# Tuning a minibinder against a pithovirus HeH/LEM domain protein

The target was a HeH/LEM domain protein from pithoviruses.

Target sequence: MQSLTEGNRKYCRCLLKVAIKQSDECLRTKAWGSGKCYSPYAVCTKSVGHQSHKCYYDYSLLSDALIRTWFVLHNKPVPTPFNRDSAIAILESHL

Starting binder: PSKAQVMQTVKTLMTLIDEIVGELGPEYADIIKKLKKIKKKYKKLVDSGEPAKKFIRIAKKIMKEHAMVIQKLILQIFQNAMDKNN

Predicted starting complex, target first:
Amino acid sequence: MQSLTEGNRKYCRCLLKVAIKQSDECLRTKAWGSGKCYSPYAVCTKSVGHQSHKCYYDYSLLSDALIRTWFVLHNKPVPTPFNRDSAIAILESHL
Amino acid sequence: PSKAQVMQTVKTLMTLIDEIVGELGPEYADIIKKLKKIKKKYKKLVDSGEPAKKFIRIAKKIMKEHAMVIQKLILQIFQNAMDKNN
Repeated sequence: MQSLTEGNRKYCRCLLKVAIKQSDECLRTKAWGSGKCYSPYAVCTKSVGHQSHKCYYDYSLLSDALIRTWFVLHNKPVPTPFNRDSAIAILESHL
Repeated sequence: PSKAQVMQTVKTLMTLIDEIVGELGPEYADIIKKLKKIKKKYKKLVDSGEPAKKFIRIAKKIMKEHAMVIQKLILQIFQNAMDKNN
């Protein structure tokens, strides 16, 4: 995992906290800036300041069952045999 | 997709719910309850005998609910990991 500054870590944690509190509709549509949905990026830029590094989350914490479920629900083929590294790369590109 | 294909997908998702629920600790109790309710909805659908069009429509509704619970679970896992490292 790439080393992160304290500011970047605070920003990435803020993004998760704001996203989790959004309604199910806001998380699905990502219609940030609407009257019902506010942007995690805008909120966290104001509170922490803009950070130059991308956020890296620890996808190794996701179980095989959780990853497979995500693939099935998003109509992605589940590799046979299952390969975690390939699956995580696809999942990361869609989050 | 056919009713048969969607039925197989639903049965696969029910098995995966059992696996996920068995892996989660008590800090995820609310998510566990939601996943168990979703499994019950799938089981009722599987046992229902609904014709293909209605079966697929109901399955898609349950799968949308299921996908949102999975998204929140993934975000919560990341949040918990970051909270521990701070």

All structures and binding effects described here were computed, not measured.

## The middle of binder helix 3

Round 1 combined two replacements, Q to M at position 76 and F to L at position 78. Grafting them onto the starting design improved its predicted grip, and the variant became the running best. Methionine rested against target I20, which glutamine had only grazed. Leucine kept target Y57 and Y59 but gave up phenylalanine's contacts with L16, D58 and L62. Better nonpolar cover of target I20 may have helped, though neither replacement was tried alone.

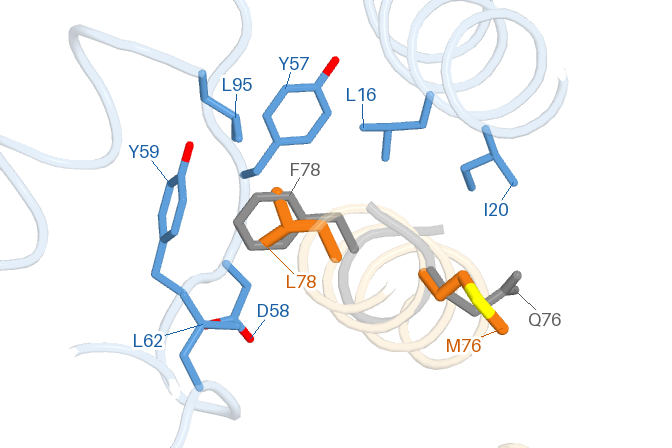
Q to M at 76 and F to L at 78 near target I20, Y57 and Y59, with old side chains gray, new ones orange and target residues blue. The close-ups each come from a single predicted structure, whose polar contacts are dashed; the discussion ignores those that don't recur across predictions.

Round 2 tried I to R at position 74. With it, the modelled association seemed to deteriorate. Isoleucine had nestled among target L62, L66, W70, L91 and L95, whereas arginine kept only L62. This greasy pocket probably offered little to compensate a charged group for leaving water.

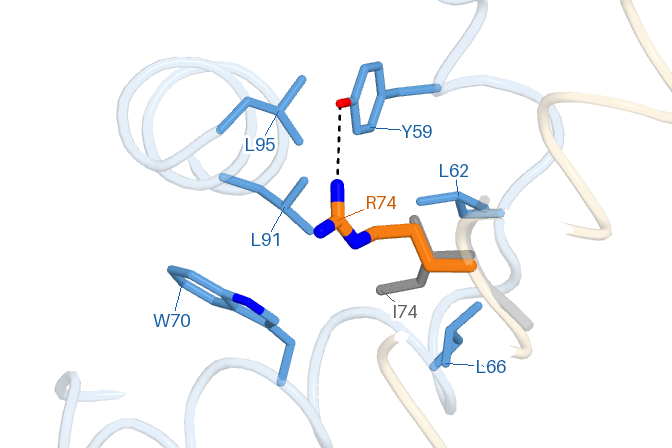
I to R at 74, with target L62, L66 and W70.

Round 3 changed I to K at position 77. Judged against the running best, this variant's predicted hold was firmer, and it was carried forward. Both side chains lay against target L61 and L62, as lysine's hydrocarbon stem allows. Elsewhere, binder K34 gained a salt bridge to target D24 and binder A81 met target L61. The contacts at 77 itself did not explain the gain.

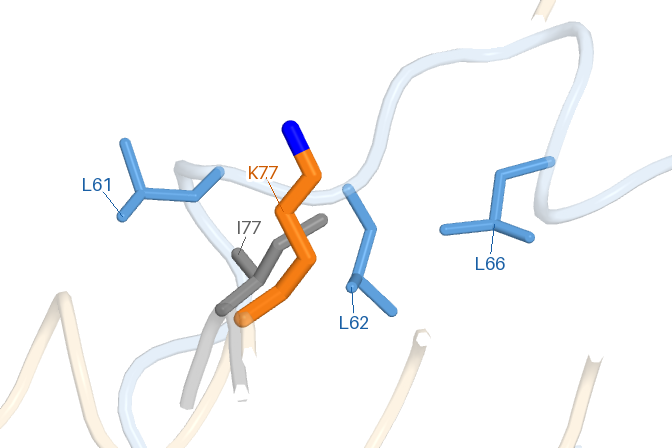
I to K at 77, with target L61 and L62.

## Helix 1 and its neighbours on helix 3

In round 4, E to M at position 23 left the binder about as potent as the running best in the prediction, and was not kept. Glutamate's hydrogen bond to target S63 became a simple packing contact, suggesting that the bond was dispensable.

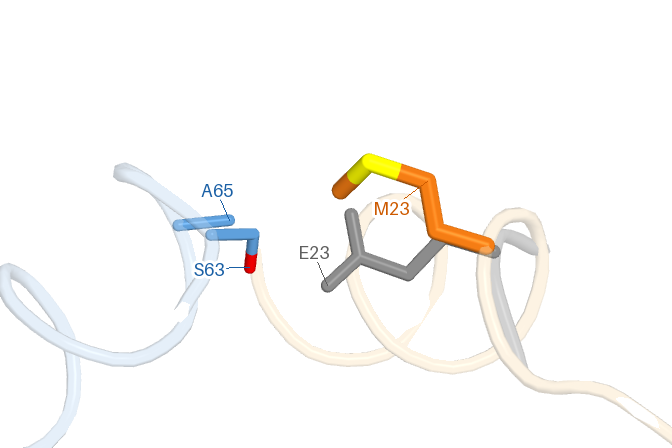
E to M at 23, with target S63 and A65.

Round 5 paired K to F at position 72 with D to E at position 83. Grafting these onto the running best greatly loosened its predicted grip. Lysine had formed a salt bridge with target D24 and leaned on L27, while phenylalanine sat against target L15, L16 and A19. Position 83 traded its salt bridge with target R13 for contact with R9. The whole binder settled differently, and helix 1 lost contacts with target A65, R68 and V72. Losing the charge at 72 may have removed an anchor.

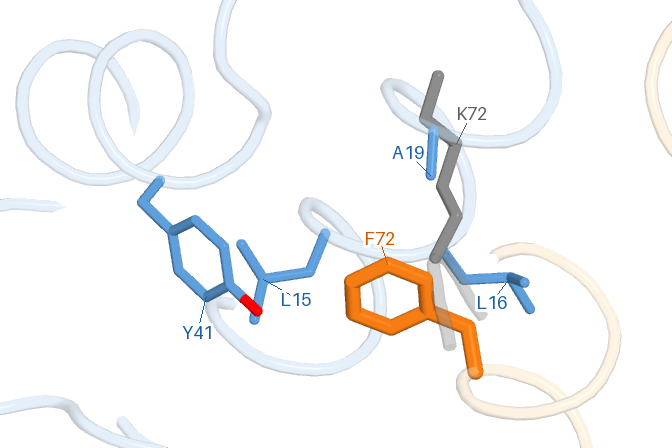
K to F at 72 near target L15, L16 and A19, with the old binder laid onto the new pose.

Round 6 brought L to I at position 16 and L to Q at position 75. With these, the computed association seemed to weaken. Binder L16 had spanned target A65, R68 and T69, but isoleucine, which branches closer to the backbone, reached only A65. Glutamine at 75 kept target I20 while losing A19 and L27, and binder K72 lost its salt bridge. Thinner packing at either site could have been responsible.

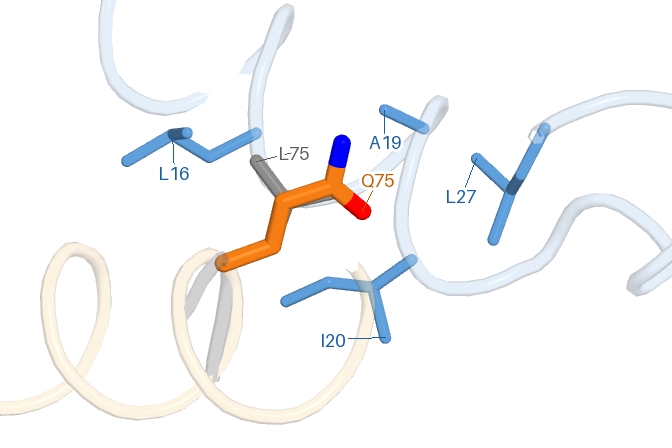
L to Q at 75, with target A19, I20 and L27.

Round 7 tested E to V at position 19 with I to E at position 74. Against the running best, the predicted hold was looser. Valine made fuller contact with target A65, but glutamate at 74 lost target L66 and W70, retaining only L62. As with arginine, a charge in that pocket was the likely problem.

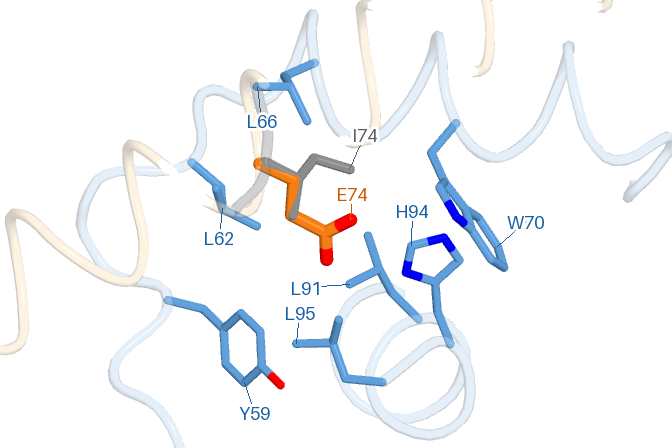
I to E at 74, with target L62, L66 and W70.

Round 8 combined L to I at position 16 with I to Y at position 74, which the prediction suggested would make the binder less potent. Position 16 again lost target R68 and T69. Tyrosine lay against target Y59, L62, L91 and L95 but left L66 and W70. The ring may have fitted poorly, although its effect could not be separated from that of position 16.

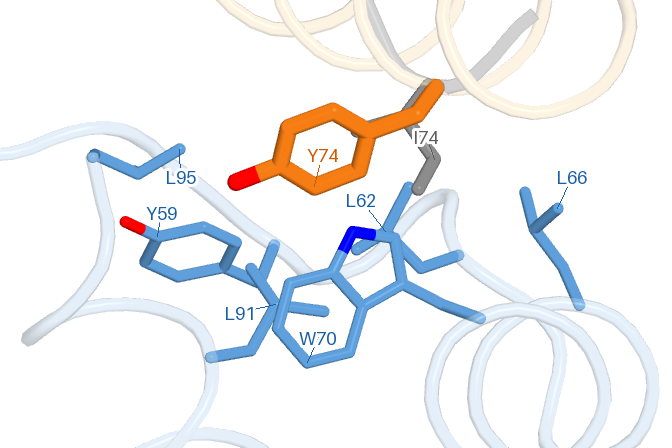
I to Y at 74, with target Y59, L62, L91 and L95.

## Along helix 3 toward the target's first helix

Round 9 made two replacements, H to Q at position 66 and Q to N at position 71. Grafting them onto the running best left its predicted grip essentially unchanged, and neither was kept. Position 66 still leaned on target L73. Position 71 merely brushed the target, including W70, in both versions, so there was probably little to lose.

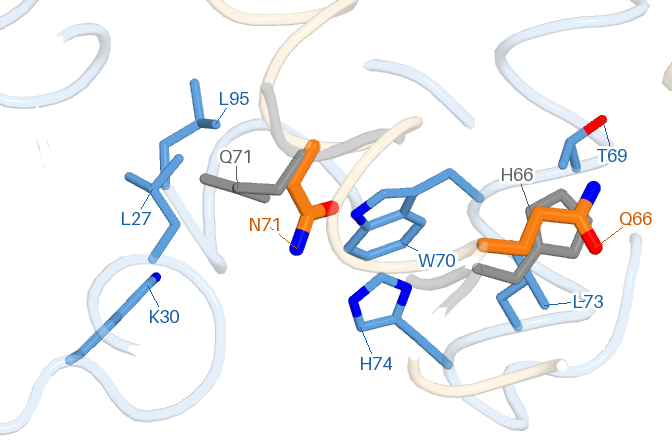
H to Q at 66 and Q to N at 71, with target W70, L73 and H74.

Round 10 introduced K to R at position 72 and Q to L at position 79. With these, the modelled association seemed to improve, and both joined the running best. Arginine kept the salt bridge to target D24 and added hydrogen bonds to the backbone of target I20 and Q22, which suits its broad guanidinium group. Glutamine at 79 had touched target I20, whereas leucine also reached L16 and the R13 and K17 side of that helix. Either replacement could account for the gain, which came despite losing binder K34's salt bridge.

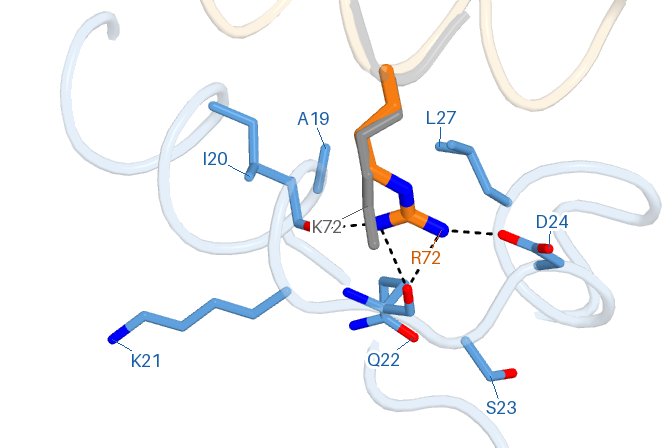
K to R at 72, with target I20, Q22 and D24.

Round 11 tried E to D at position 19 and D to K at position 83. Compared with the running best, the predicted hold was neither firmer nor looser, so the pair was dropped. Position 19 still only skimmed target A65. Lysine at 83 lost the salt bridge to target R13 and found no lasting partner. That bridge apparently contributed little, as is common for charge pairs near water.

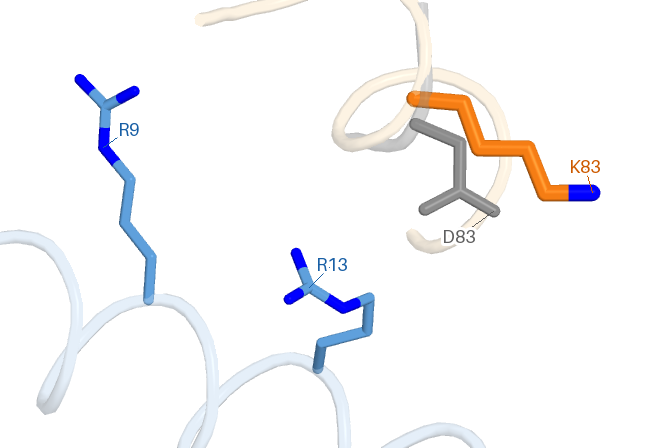
D to K at 83, with target R9 and R13.

## The target's Y57 to S63 loop and nearby helices

In round 12, L to A at position 13 and L to I at position 78 left predicted potency about level with the running best, and were not adopted. Alanine gave up leucine's contacts with target V72 and L73, evidently at little cost. Isoleucine at 78 met the same target residues as leucine had in this comparison: L16, Y57 and Y59.

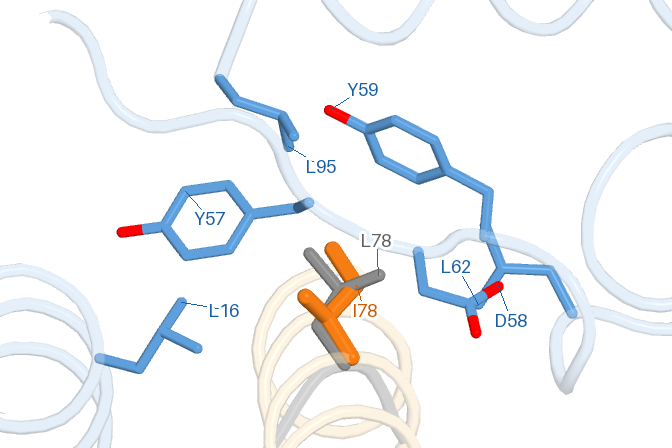
L to I at 78, with target L16, Y57 and Y59.

Round 13 paired I to E at position 20 with L to P at position 78. Grafting them onto the running best made no real difference to its predicted grip, and they were set aside. Position 20 exchanged packing against target A65 and L66 for hydrogen bonds to S63 and the L66 backbone. Proline preserved the contacts with target L16, Y57 and Y59. Since proline usually strains a helix, this tolerance deserves caution.

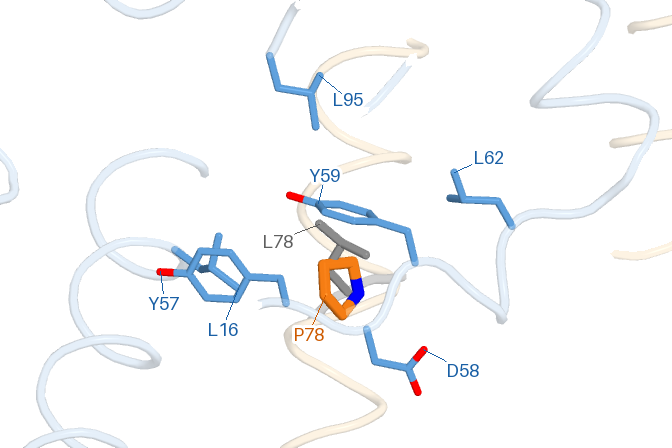
L to P at 78, with target L16, Y57 and Y59.

Round 14 tested H to E at position 66 and N to Q at position 85. The computed association seemed to hold, and the running best stayed as it was. Glutamate rested on target L73 just as histidine had, while glutamine lost asparagine's hydrogen bond to target D58. Neither the identity of 66 nor that bond appeared to matter much.

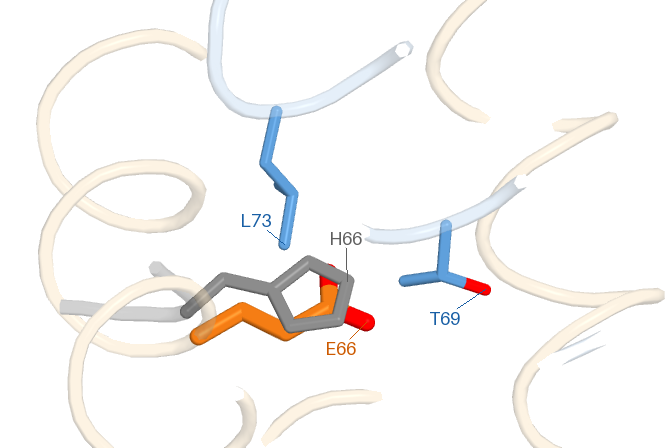
H to E at 66, with target T69 and L73.

Round 15 changed I to D at position 74. Judged against the running best, the predicted hold was looser. Aspartate kept target L62 but lost L66 and W70, and binder M76, K77 and A81 also shed contacts. Every substitute at 74 had lost those same two target residues, suggesting that isoleucine's shape mattered along with its nonpolar character.

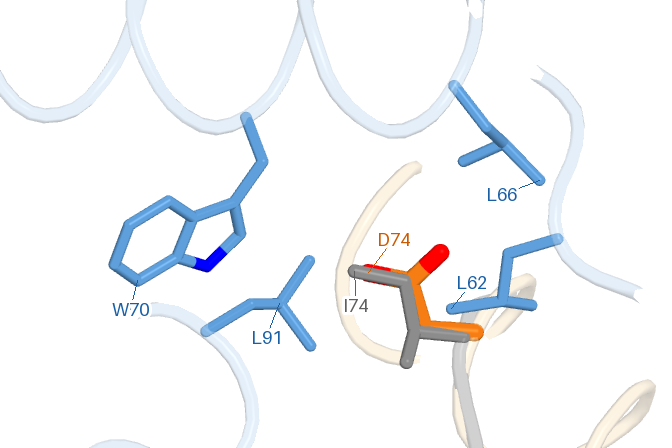
I to D at 74, with target L62, L66 and W70.

## Both sides of helix 3 and its far end

Round 16 combined H to L at position 66 with R to I at position 72, and the binder was predicted to be far less potent. Leucine still touched target L73. Isoleucine lost arginine's salt bridge to target D24 and its hydrogen bonds to the target backbone, lying instead against target L16, A19 and I20. The binder moved, pulling its L75 away from target A19 and I20. Given the echo of round 5 and the earlier tolerance at 66, position 72 was the likelier cause.

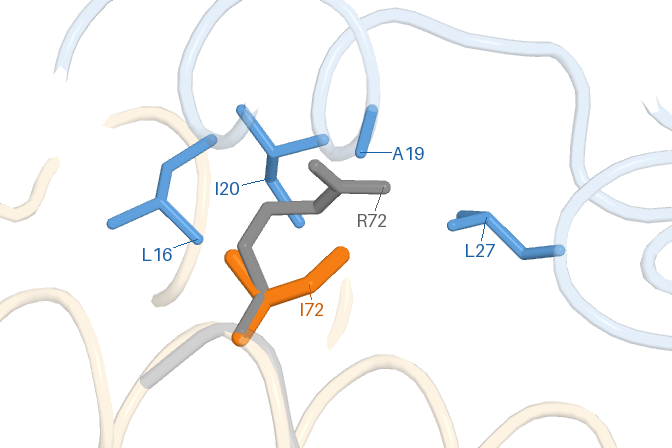
R to I at 72 near target L16, A19 and I20, with the old binder laid onto the new pose.

Round 17 brought L to S at position 78 and M to Q at position 82. Grafting these onto the running best sharply loosened its predicted grip. Serine retained target L16 but lost Y57 and Y59. Methionine had fitted against target R9, C12, R13 and Y57, with a backbone hydrogen bond to R9, whereas glutamine made only glancing contacts. Making both positions polar probably undid a shared hydrophobic patch, though the blame could not be divided.

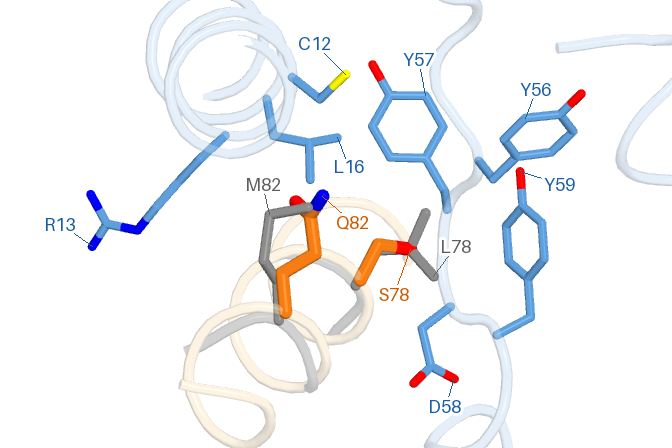
L to S at 78 and M to Q at 82, with target C12, L16, Y57 and Y59.

Round 18 tried I to T at position 20 and K to I at position 77. With these, the modelled association seemed to hold steady, and neither was retained. Threonine only grazed target A65 and L66, where isoleucine had sat snugly. Position 77 kept target L61 and L62. Undoing round 3 at no clear cost suggested that lysine's advantage depended on context, or was masked by the other replacement.

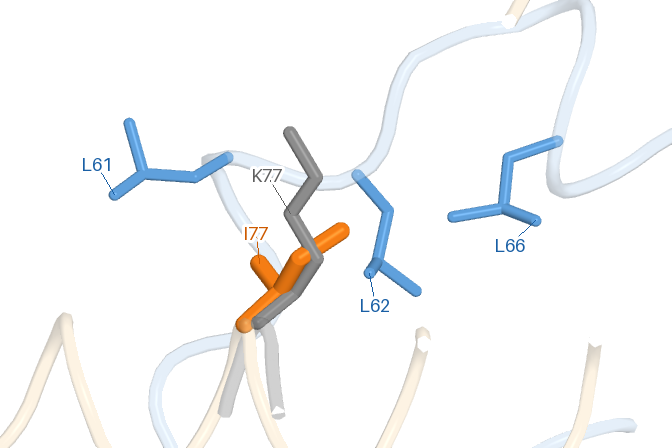
K to I at 77, with target L61 and L62.

Round 19 changed D to H at position 83. Relative to the running best, the predicted hold was about the same, and the replacement was not kept. Histidine lost the salt bridge and only brushed target R13, supporting the view that this charge pair was optional.

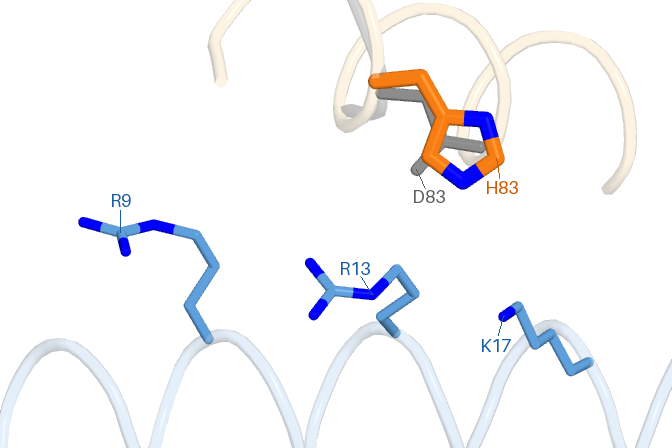
D to H at 83, with target R9, R13 and K17.

## The whole interface

The best design overall came from round 10. It carried R72, M76, K77, L78 and L79, had a confidently modelled interface, and was predicted to bind far better than the starting design.

Final binder: PSKAQVMQTVKTLMTLIDEIVGELGPEYADIIKKLKKIKKKYKKLVDSGEPAKKFIRIAKKIMKEHAMVIQRLILMKLLNAMDKNN

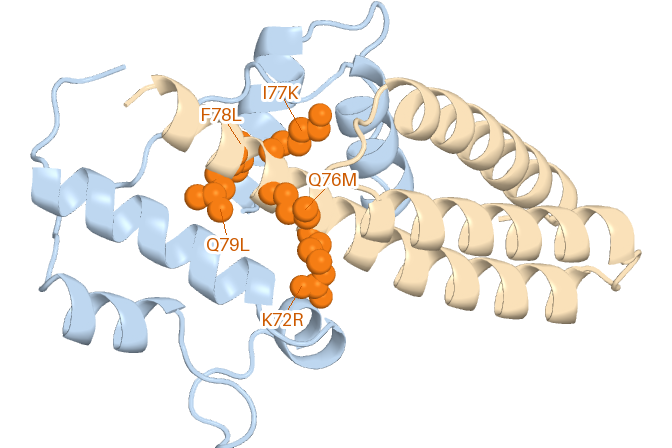
The final complex, with the target pale blue, the binder pale orange and side chains that differ from the start as orange spheres.

The predictions favored an interface carried mainly by binder helix 3. Position 72 suited a long, positive side chain facing target D24, with arginine also reaching the target backbone. Both variants with a hydrophobic residue there sat differently and fared far worse. Position 74 suited isoleucine against target L62, L66 and W70. Charges of either sign were disfavored there, and tyrosine looked doubtful.

The predictions also favored nonpolar side chains at binder 78 and 82, around target Y57, and at 75, 76 and 79, around target I20. Leucine appeared preferable to isoleucine at binder 16. These preferences came from paired replacements, so each was less certain individually. Lysine was favored at 77, though its charge had no evident partner.

Binder positions 13, 20, 23, 66, 71, 83 and 85 accepted changes with little predicted effect, making them the natural places to vary. What the predictions argued against was giving up the positive charge at 72, burying a charge at 74, or making 78 and 82 polar together.